The target is a WXG100 family type VII secretion target from Lachnospiraceae.

Target sequence: MMMDVHLKVTPEELKVKAEQVNGHLSALRQRFQSMEQSVNRSASYWQGEAGDMHRRDYQERKEGIGEIFRRLSEQVSDLQAIAANYQESERQVSEFLGDLPSDVIL

Starting nanobody, numbered sequentially along the chain: QVQLVESGGGSVQAGGSLRLSCAASGSIDDIEATGWFRQAPGKEREGVAALDWLFDFAYYANSVKGRFTVSLDNAKNTVYLQMNSLKPEDTALYYCAATSDFNVIPLTEKAFDYWGQGTQVTVSA

All structures and binding changes here are computed predictions, not observations.

## Mutant 1

Q: Up, down or flat: predicted binding after changing the binder's leucine 54 to isoleucine?

A: Down. This CDR2 change moves a branch closer to the backbone. Neither design has a reliable placement on the target, so contacts cannot explain the loss.

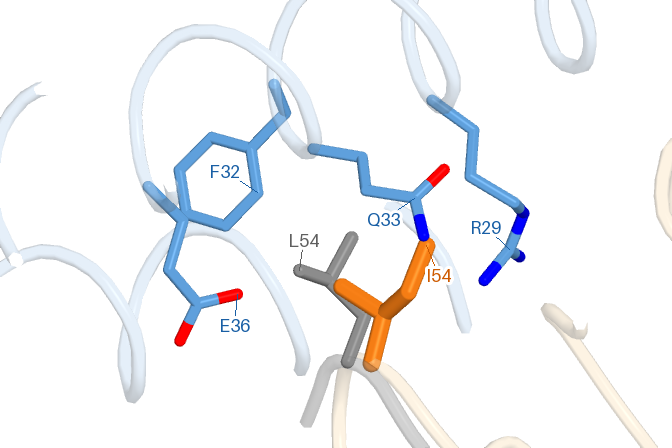
Leucine 54 (gray) to isoleucine (orange), with target Arg29, Phe32, Gln33 and Glu36 (blue). Each close-up shows one of several predicted models, with close polar atoms joined by dashes; the text counts only contacts that most of the models share.

## Mutant 2

Q: Is leucine 54 to asparagine with phenylalanine 55 to glutamine a gain-of-binding variant?

A: No, it is predicted to lose binding. Polar amides replace hydrophobic CDR2 side chains, and the placement remains uncertain.

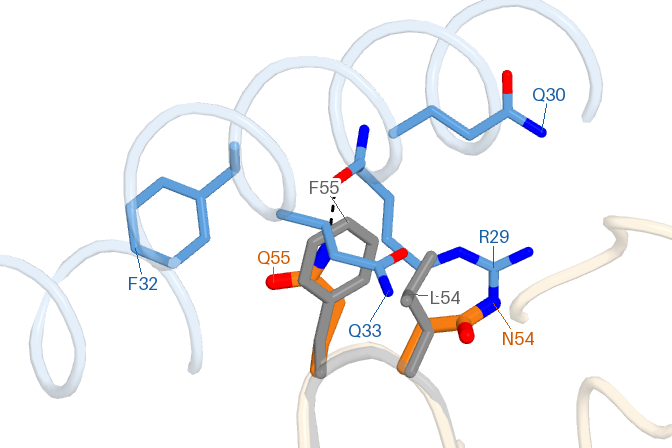
Leucine 54 to asparagine and phenylalanine 55 to glutamine, with target Arg29, Phe32 and Gln33.

## Mutant 3

Q: Which way does binding move with leucine 54 to serine and phenylalanine 55 to glutamate?

A: Downward, in the prediction. Again there are no trustworthy contacts, but both polar pairs losing hints that this loop needs hydrophobic surface.

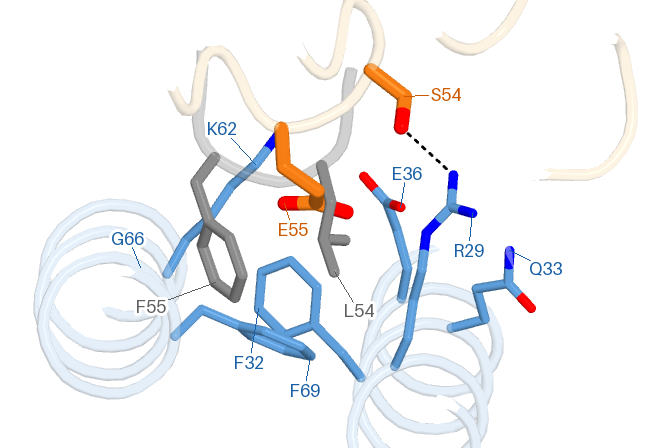
Leucine 54 to serine and phenylalanine 55 to glutamate, with target Arg29, Phe32, Lys62 and Phe69.

## Mutant 4

Q: Do isoleucine 105 to phenylalanine and proline 106 to leucine compromise binding?

A: No, they are a predicted improvement, and both carry forward in the best design so far. The binder now has a credible placement, with CDR3's Phe105 against target Ala18, Asn22, Val76, Ser77 and Gln80. Leu106 makes no lasting contact. The ring may cover more helical surface, or losing proline may free the backbone; the effects cannot be separated.

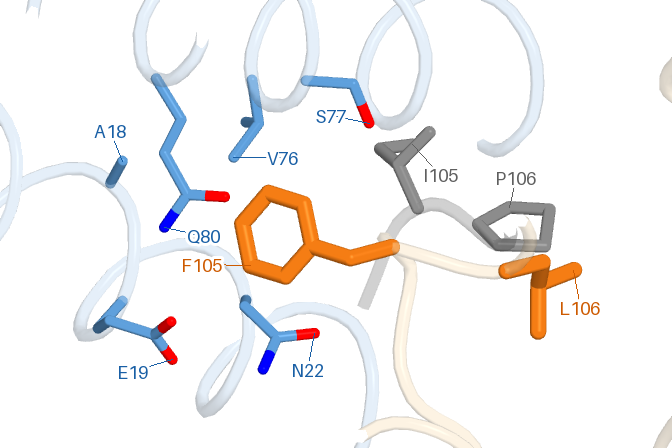
Isoleucine 105 to phenylalanine and proline 106 to leucine, with target Ala18, Asn22, Val76 and Gln80.

## Mutant 5

Q: Does asparagine 103 to lysine make this binder stickier?

A: No, less sticky, as modelled. Asn103 in CDR3 only grazes target Asn22 and Ser26, yet with lysine the placement becomes uncertain. Such light contacts do not explain the loss.

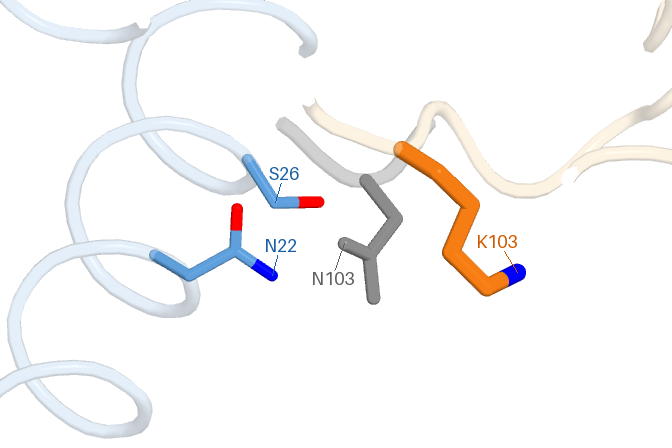
Asparagine 103 to lysine, with target Asn22 and Ser26.

## Mutant 6

Q: Does phenylalanine 55 to tyrosine strengthen, weaken or preserve binding?

A: It weakens it, by this prediction. Phe55 rests against target Ile65, Gly66, Phe69 and Lys62, whereas the tyrosine mutant has no dependable placement. This largely nonpolar patch may lack room or a partner for a hydroxyl.

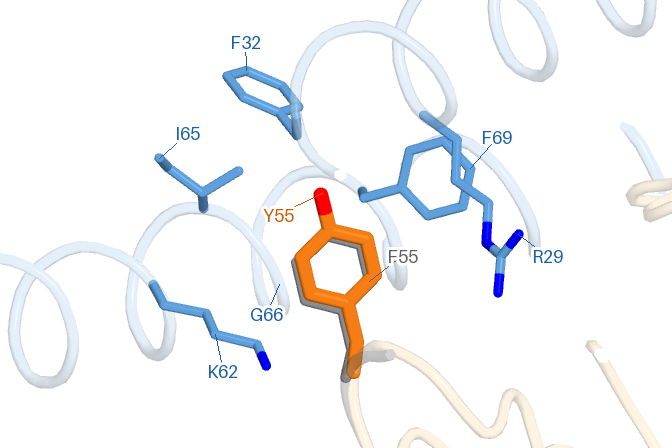
Phenylalanine 55 to tyrosine, with target Lys62, Ile65, Gly66 and Phe69.

## Mutant 7

Q: Up, down or flat after phenylalanine 55 to histidine and phenylalanine 105 to asparagine?

A: Far down, as predicted. The rings against target Phe69 and Val76 both give way to smaller, polar groups, and the placement becomes unreliable. Lost hydrophobic contact is a likely cause, though each change's share is unknown.

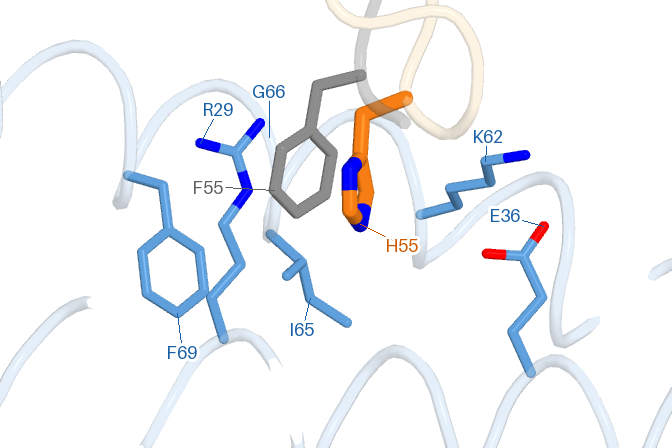
Phenylalanine 55 to histidine, with target Lys62, Ile65, Gly66 and Phe69.

## Mutant 8

Q: Should asparagine 103 to glutamine count as a gain of binding?

A: No, it is a predicted loss. Where Asn103 brushes target Asn22 and Ser26, the longer Gln103 hydrogen-bonds to Asn22. That bond evidently does not pay for the change, perhaps because water serves these amides equally well.

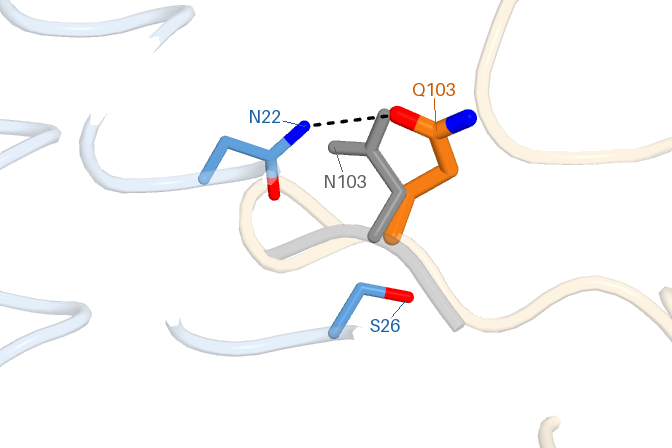
Asparagine 103 to glutamine, with target Asn22 and Ser26.

## Mutant 9

Q: In which direction does asparagine 103 to arginine move binding?

A: Downward: computed binding deteriorates. The light touch on target Asn22 and Ser26 gives way to an uncertain placement. Lysine, glutamine and arginine are all longer than asparagine, so this CDR3 position may need a compact residue to keep the loop's shape.

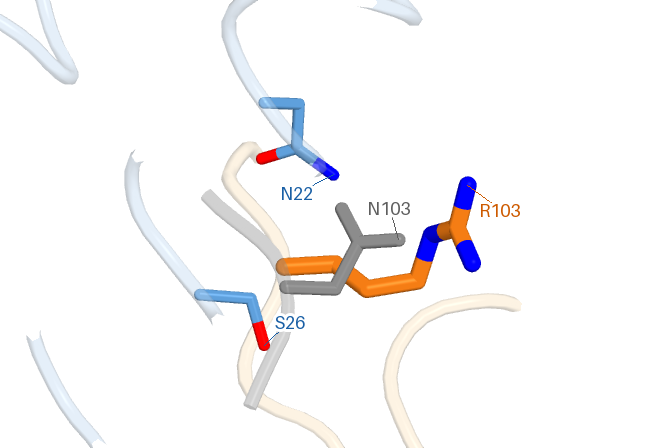
Asparagine 103 to arginine, with target Asn22 and Ser26.

## Mutant 10

Q: Does valine 104 to isoleucine compromise binding relative to the best design so far?

A: No, it roughly matches it in the prediction, and valine stays. Either CDR3 residue nestles against target Asn22, Leu25, Ser73 and Val76, with a backbone hydrogen bond to Asn22. The extra carbon finds no new partner.

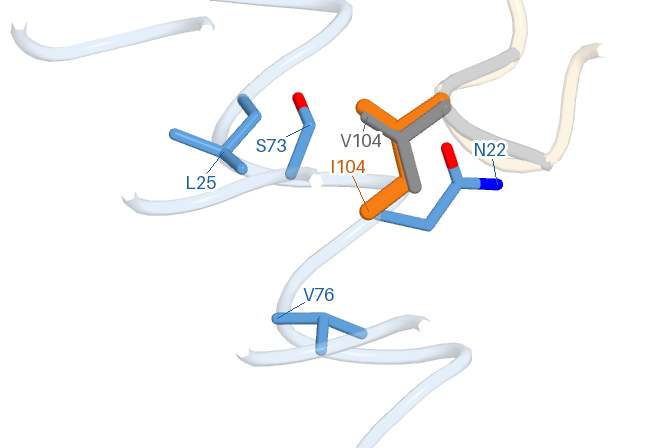
Valine 104 to isoleucine, with target Asn22, Leu25, Ser73 and Val76.

## Mutant 11

Q: Do glutamate 32 to glutamine and valine 104 to proline make the binder stickier?

A: No, less sticky, as computed. In CDR1, Gln32 still hydrogen-bonds to target Arg29 but lacks Glu32's salt bridge. Pro104, which has no backbone NH, loses the bond to target Asn22 and touches only Ser73.

The binder shifts: its Phe102 leaves target Arg29, and its Phe105 trades target Ala18 and Asn22 for Ser73 and Glu74. Either change could be responsible.

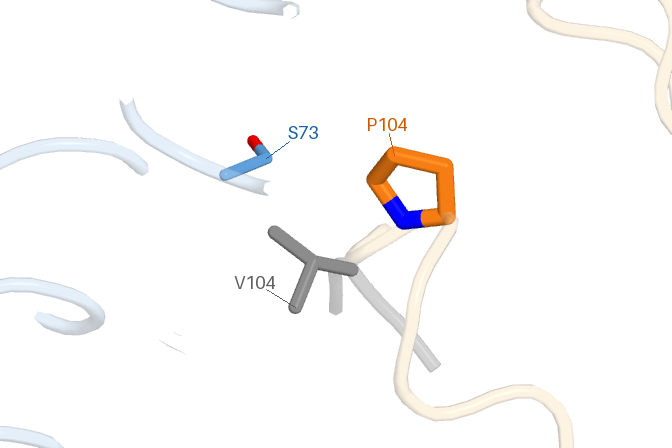
Valine 104 to proline, with target Ser73.

## Mutant 12

Q: Do leucine 54 to phenylalanine and valine 104 to proline strengthen, weaken or preserve binding?

A: They weaken it, by this estimate. Beforehand, Leu54 leans on target Arg29 and Val104 bonds to target Asn22; afterward, no placement is convincing. Proline is common to this loss and the previous one, making it a suspect.

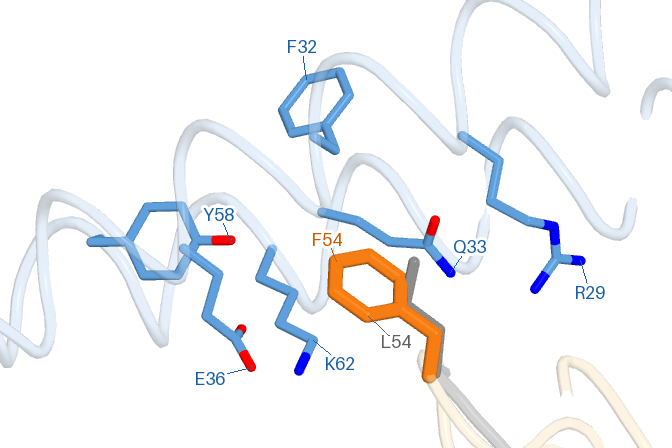
Leucine 54 to phenylalanine, with target Arg29, Phe32, Gln33 and Lys62.

## Mutant 13

Q: Up, down or flat after leucine 54 to methionine and lysine 110 to arginine?

A: Predicted to be about flat, so neither is kept. Met54 retains leucine's contact with target Arg29 and backbone bond to Lys62, and also reaches Phe32 and Gln33. In CDR3, Arg110 swaps a faint touch on target Gln80 for a salt bridge with Glu19. Restraining such flexible side chains may offset the new contacts.

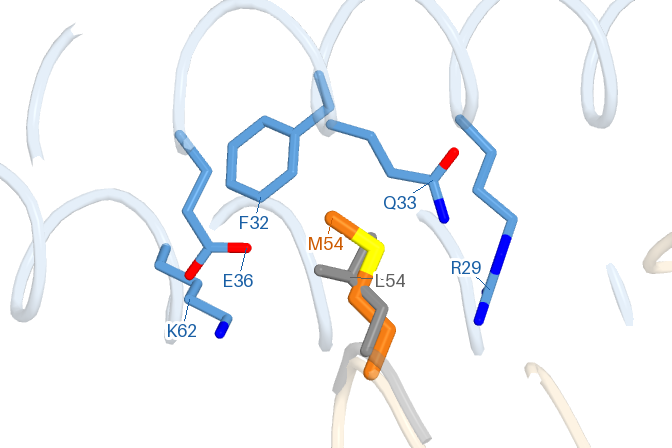
Leucine 54 to methionine, with target Arg29, Phe32, Gln33 and Lys62.

## Mutant 14

Q: Is phenylalanine 55 to isoleucine a gain-of-binding variant?

A: No, it is a large predicted loss, and the placement becomes doubtful. Isoleucine is hydrophobic too, so the patch at target Ile65, Gly66 and Phe69 seems to need shape as well: a flat, nonpolar ring that can lie close over glycine.

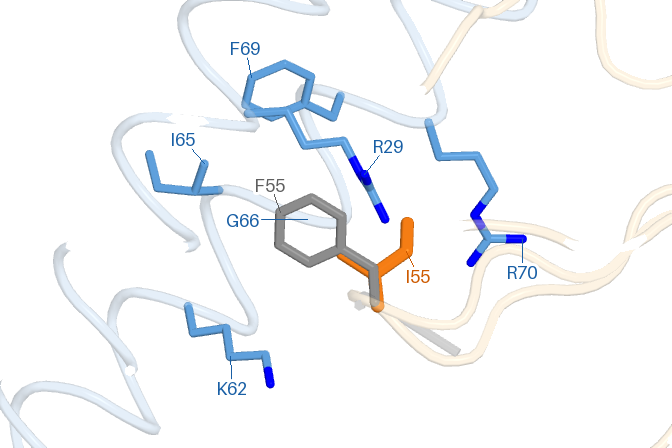
Phenylalanine 55 to isoleucine, with target Lys62, Ile65, Gly66 and Phe69.

## Mutant 15

Q: Which way does binding move with leucine 54 to phenylalanine alone?

A: Sharply upward in the prediction, making this the best design so far. Phe54 keeps leucine's contact with target Arg29 and backbone bond to Lys62, while spreading over Phe32, Gln33, Glu36 and Lys62. The binder's Glu32 also gains a hydrogen bond to target Gln33.

A broad, rigid ring probably fills this site better than leucine or methionine. The result also points to proline as the problem in mutant 12.

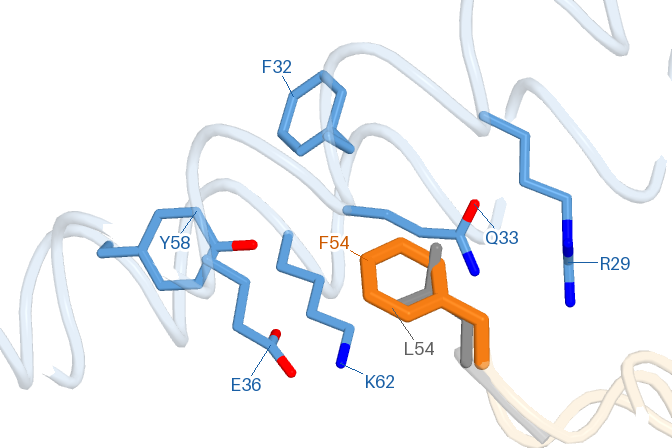
Leucine 54 to phenylalanine, with target Arg29, Phe32, Gln33, Glu36 and Lys62.

## Mutant 16

Q: Do phenylalanine 57 to glutamate and phenylalanine 105 to glutamine compromise binding?

A: No, predicted binding about matches the best design so far, which stands. Glu57 in CDR2 stays against target Gly66 and Arg70, adding a salt bridge with Arg70 and a hydrogen bond to Glu67's backbone. Gln105 gives up the ring's contacts with target Ala18, Val76 and Ser77 but hydrogen-bonds to Asn22 and Gln80.

The binder's Val104 loses its backbone bond to target Asn22. Overall, well-partnered polar groups may make up for lost packing.

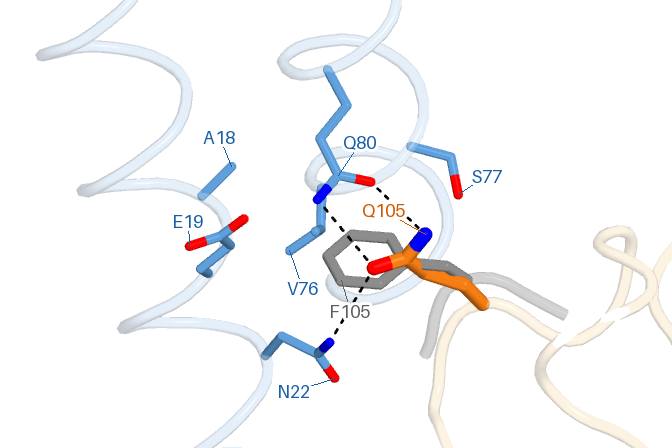
Phenylalanine 105 to glutamine, with target Ala18, Asn22, Val76 and Gln80.

## Mutant 17

Q: Does alanine 33 to glutamine make the binder stickier?

A: Yes, stickier, as modelled, and the change is kept. Neither residue at this CDR1 position holds a contact with the target, so the effect is presumably indirect. The binder's Phe57 moves from target Gly66 onto Phe69 and Ser73, and its Phe55 leans on target Ile65 and leaves Arg29, suggesting that CDR2 settles differently.

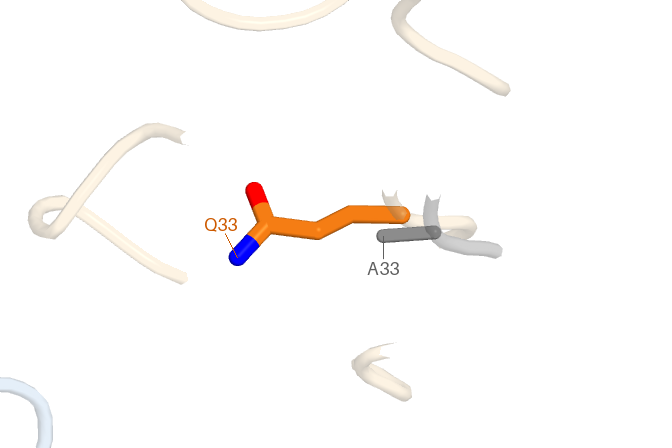
Alanine 33 to glutamine, with no target residue close enough to draw.

## What this target wants

Mutant 17 is the best overall, with a confidently modelled interface and far better predicted binding than the start. It carries Gln33, Phe54, Phe105 and Leu106.

Final sequence: QVQLVESGGGSVQAGGSLRLSCAASGSIDDIEQTGWFRQAPGKEREGVAALDWFFDFAYYANSVKGRFTVSLDNAKNTVYLQMNSLKPEDTALYYCAATSDFNVFLLTEKAFDYWGQGTQVTVSA

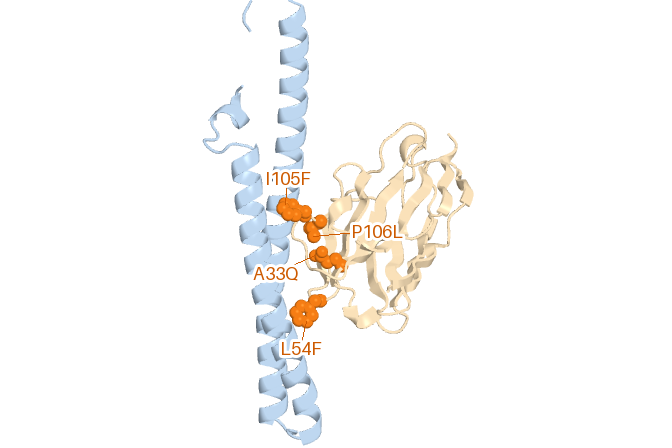
The final complex, target in pale blue and binder in pale orange, with changed side chains as orange spheres.

The predictions favor aromatic rings laid across the target's helices. The clearest cases are binder Phe54, over target Arg29, Phe32 and Gln33, and binder Phe55, over target Ile65, Gly66 and Phe69. The binder's Phe57 and Phe102 also meet target Phe69, and its Phe105 covers target Ala18 and Val76. Polar replacements with partners are tolerated at 57 and 105 when made together.

Around the rings, the favored design offers acidic Glu32 and Asp52 to target Arg29, and a hydrogen bond from Tyr59 to target Asp78. Binder position 104 suits valine or isoleucine, with a backbone free to bond to target Asn22, and Leu106's backbone bonds to target Ser77. Gln33 in the binder helps without steady contact.

The predictions disfavor replacing Phe55, even with tyrosine or isoleucine, lengthening Asn103, and putting proline at 104.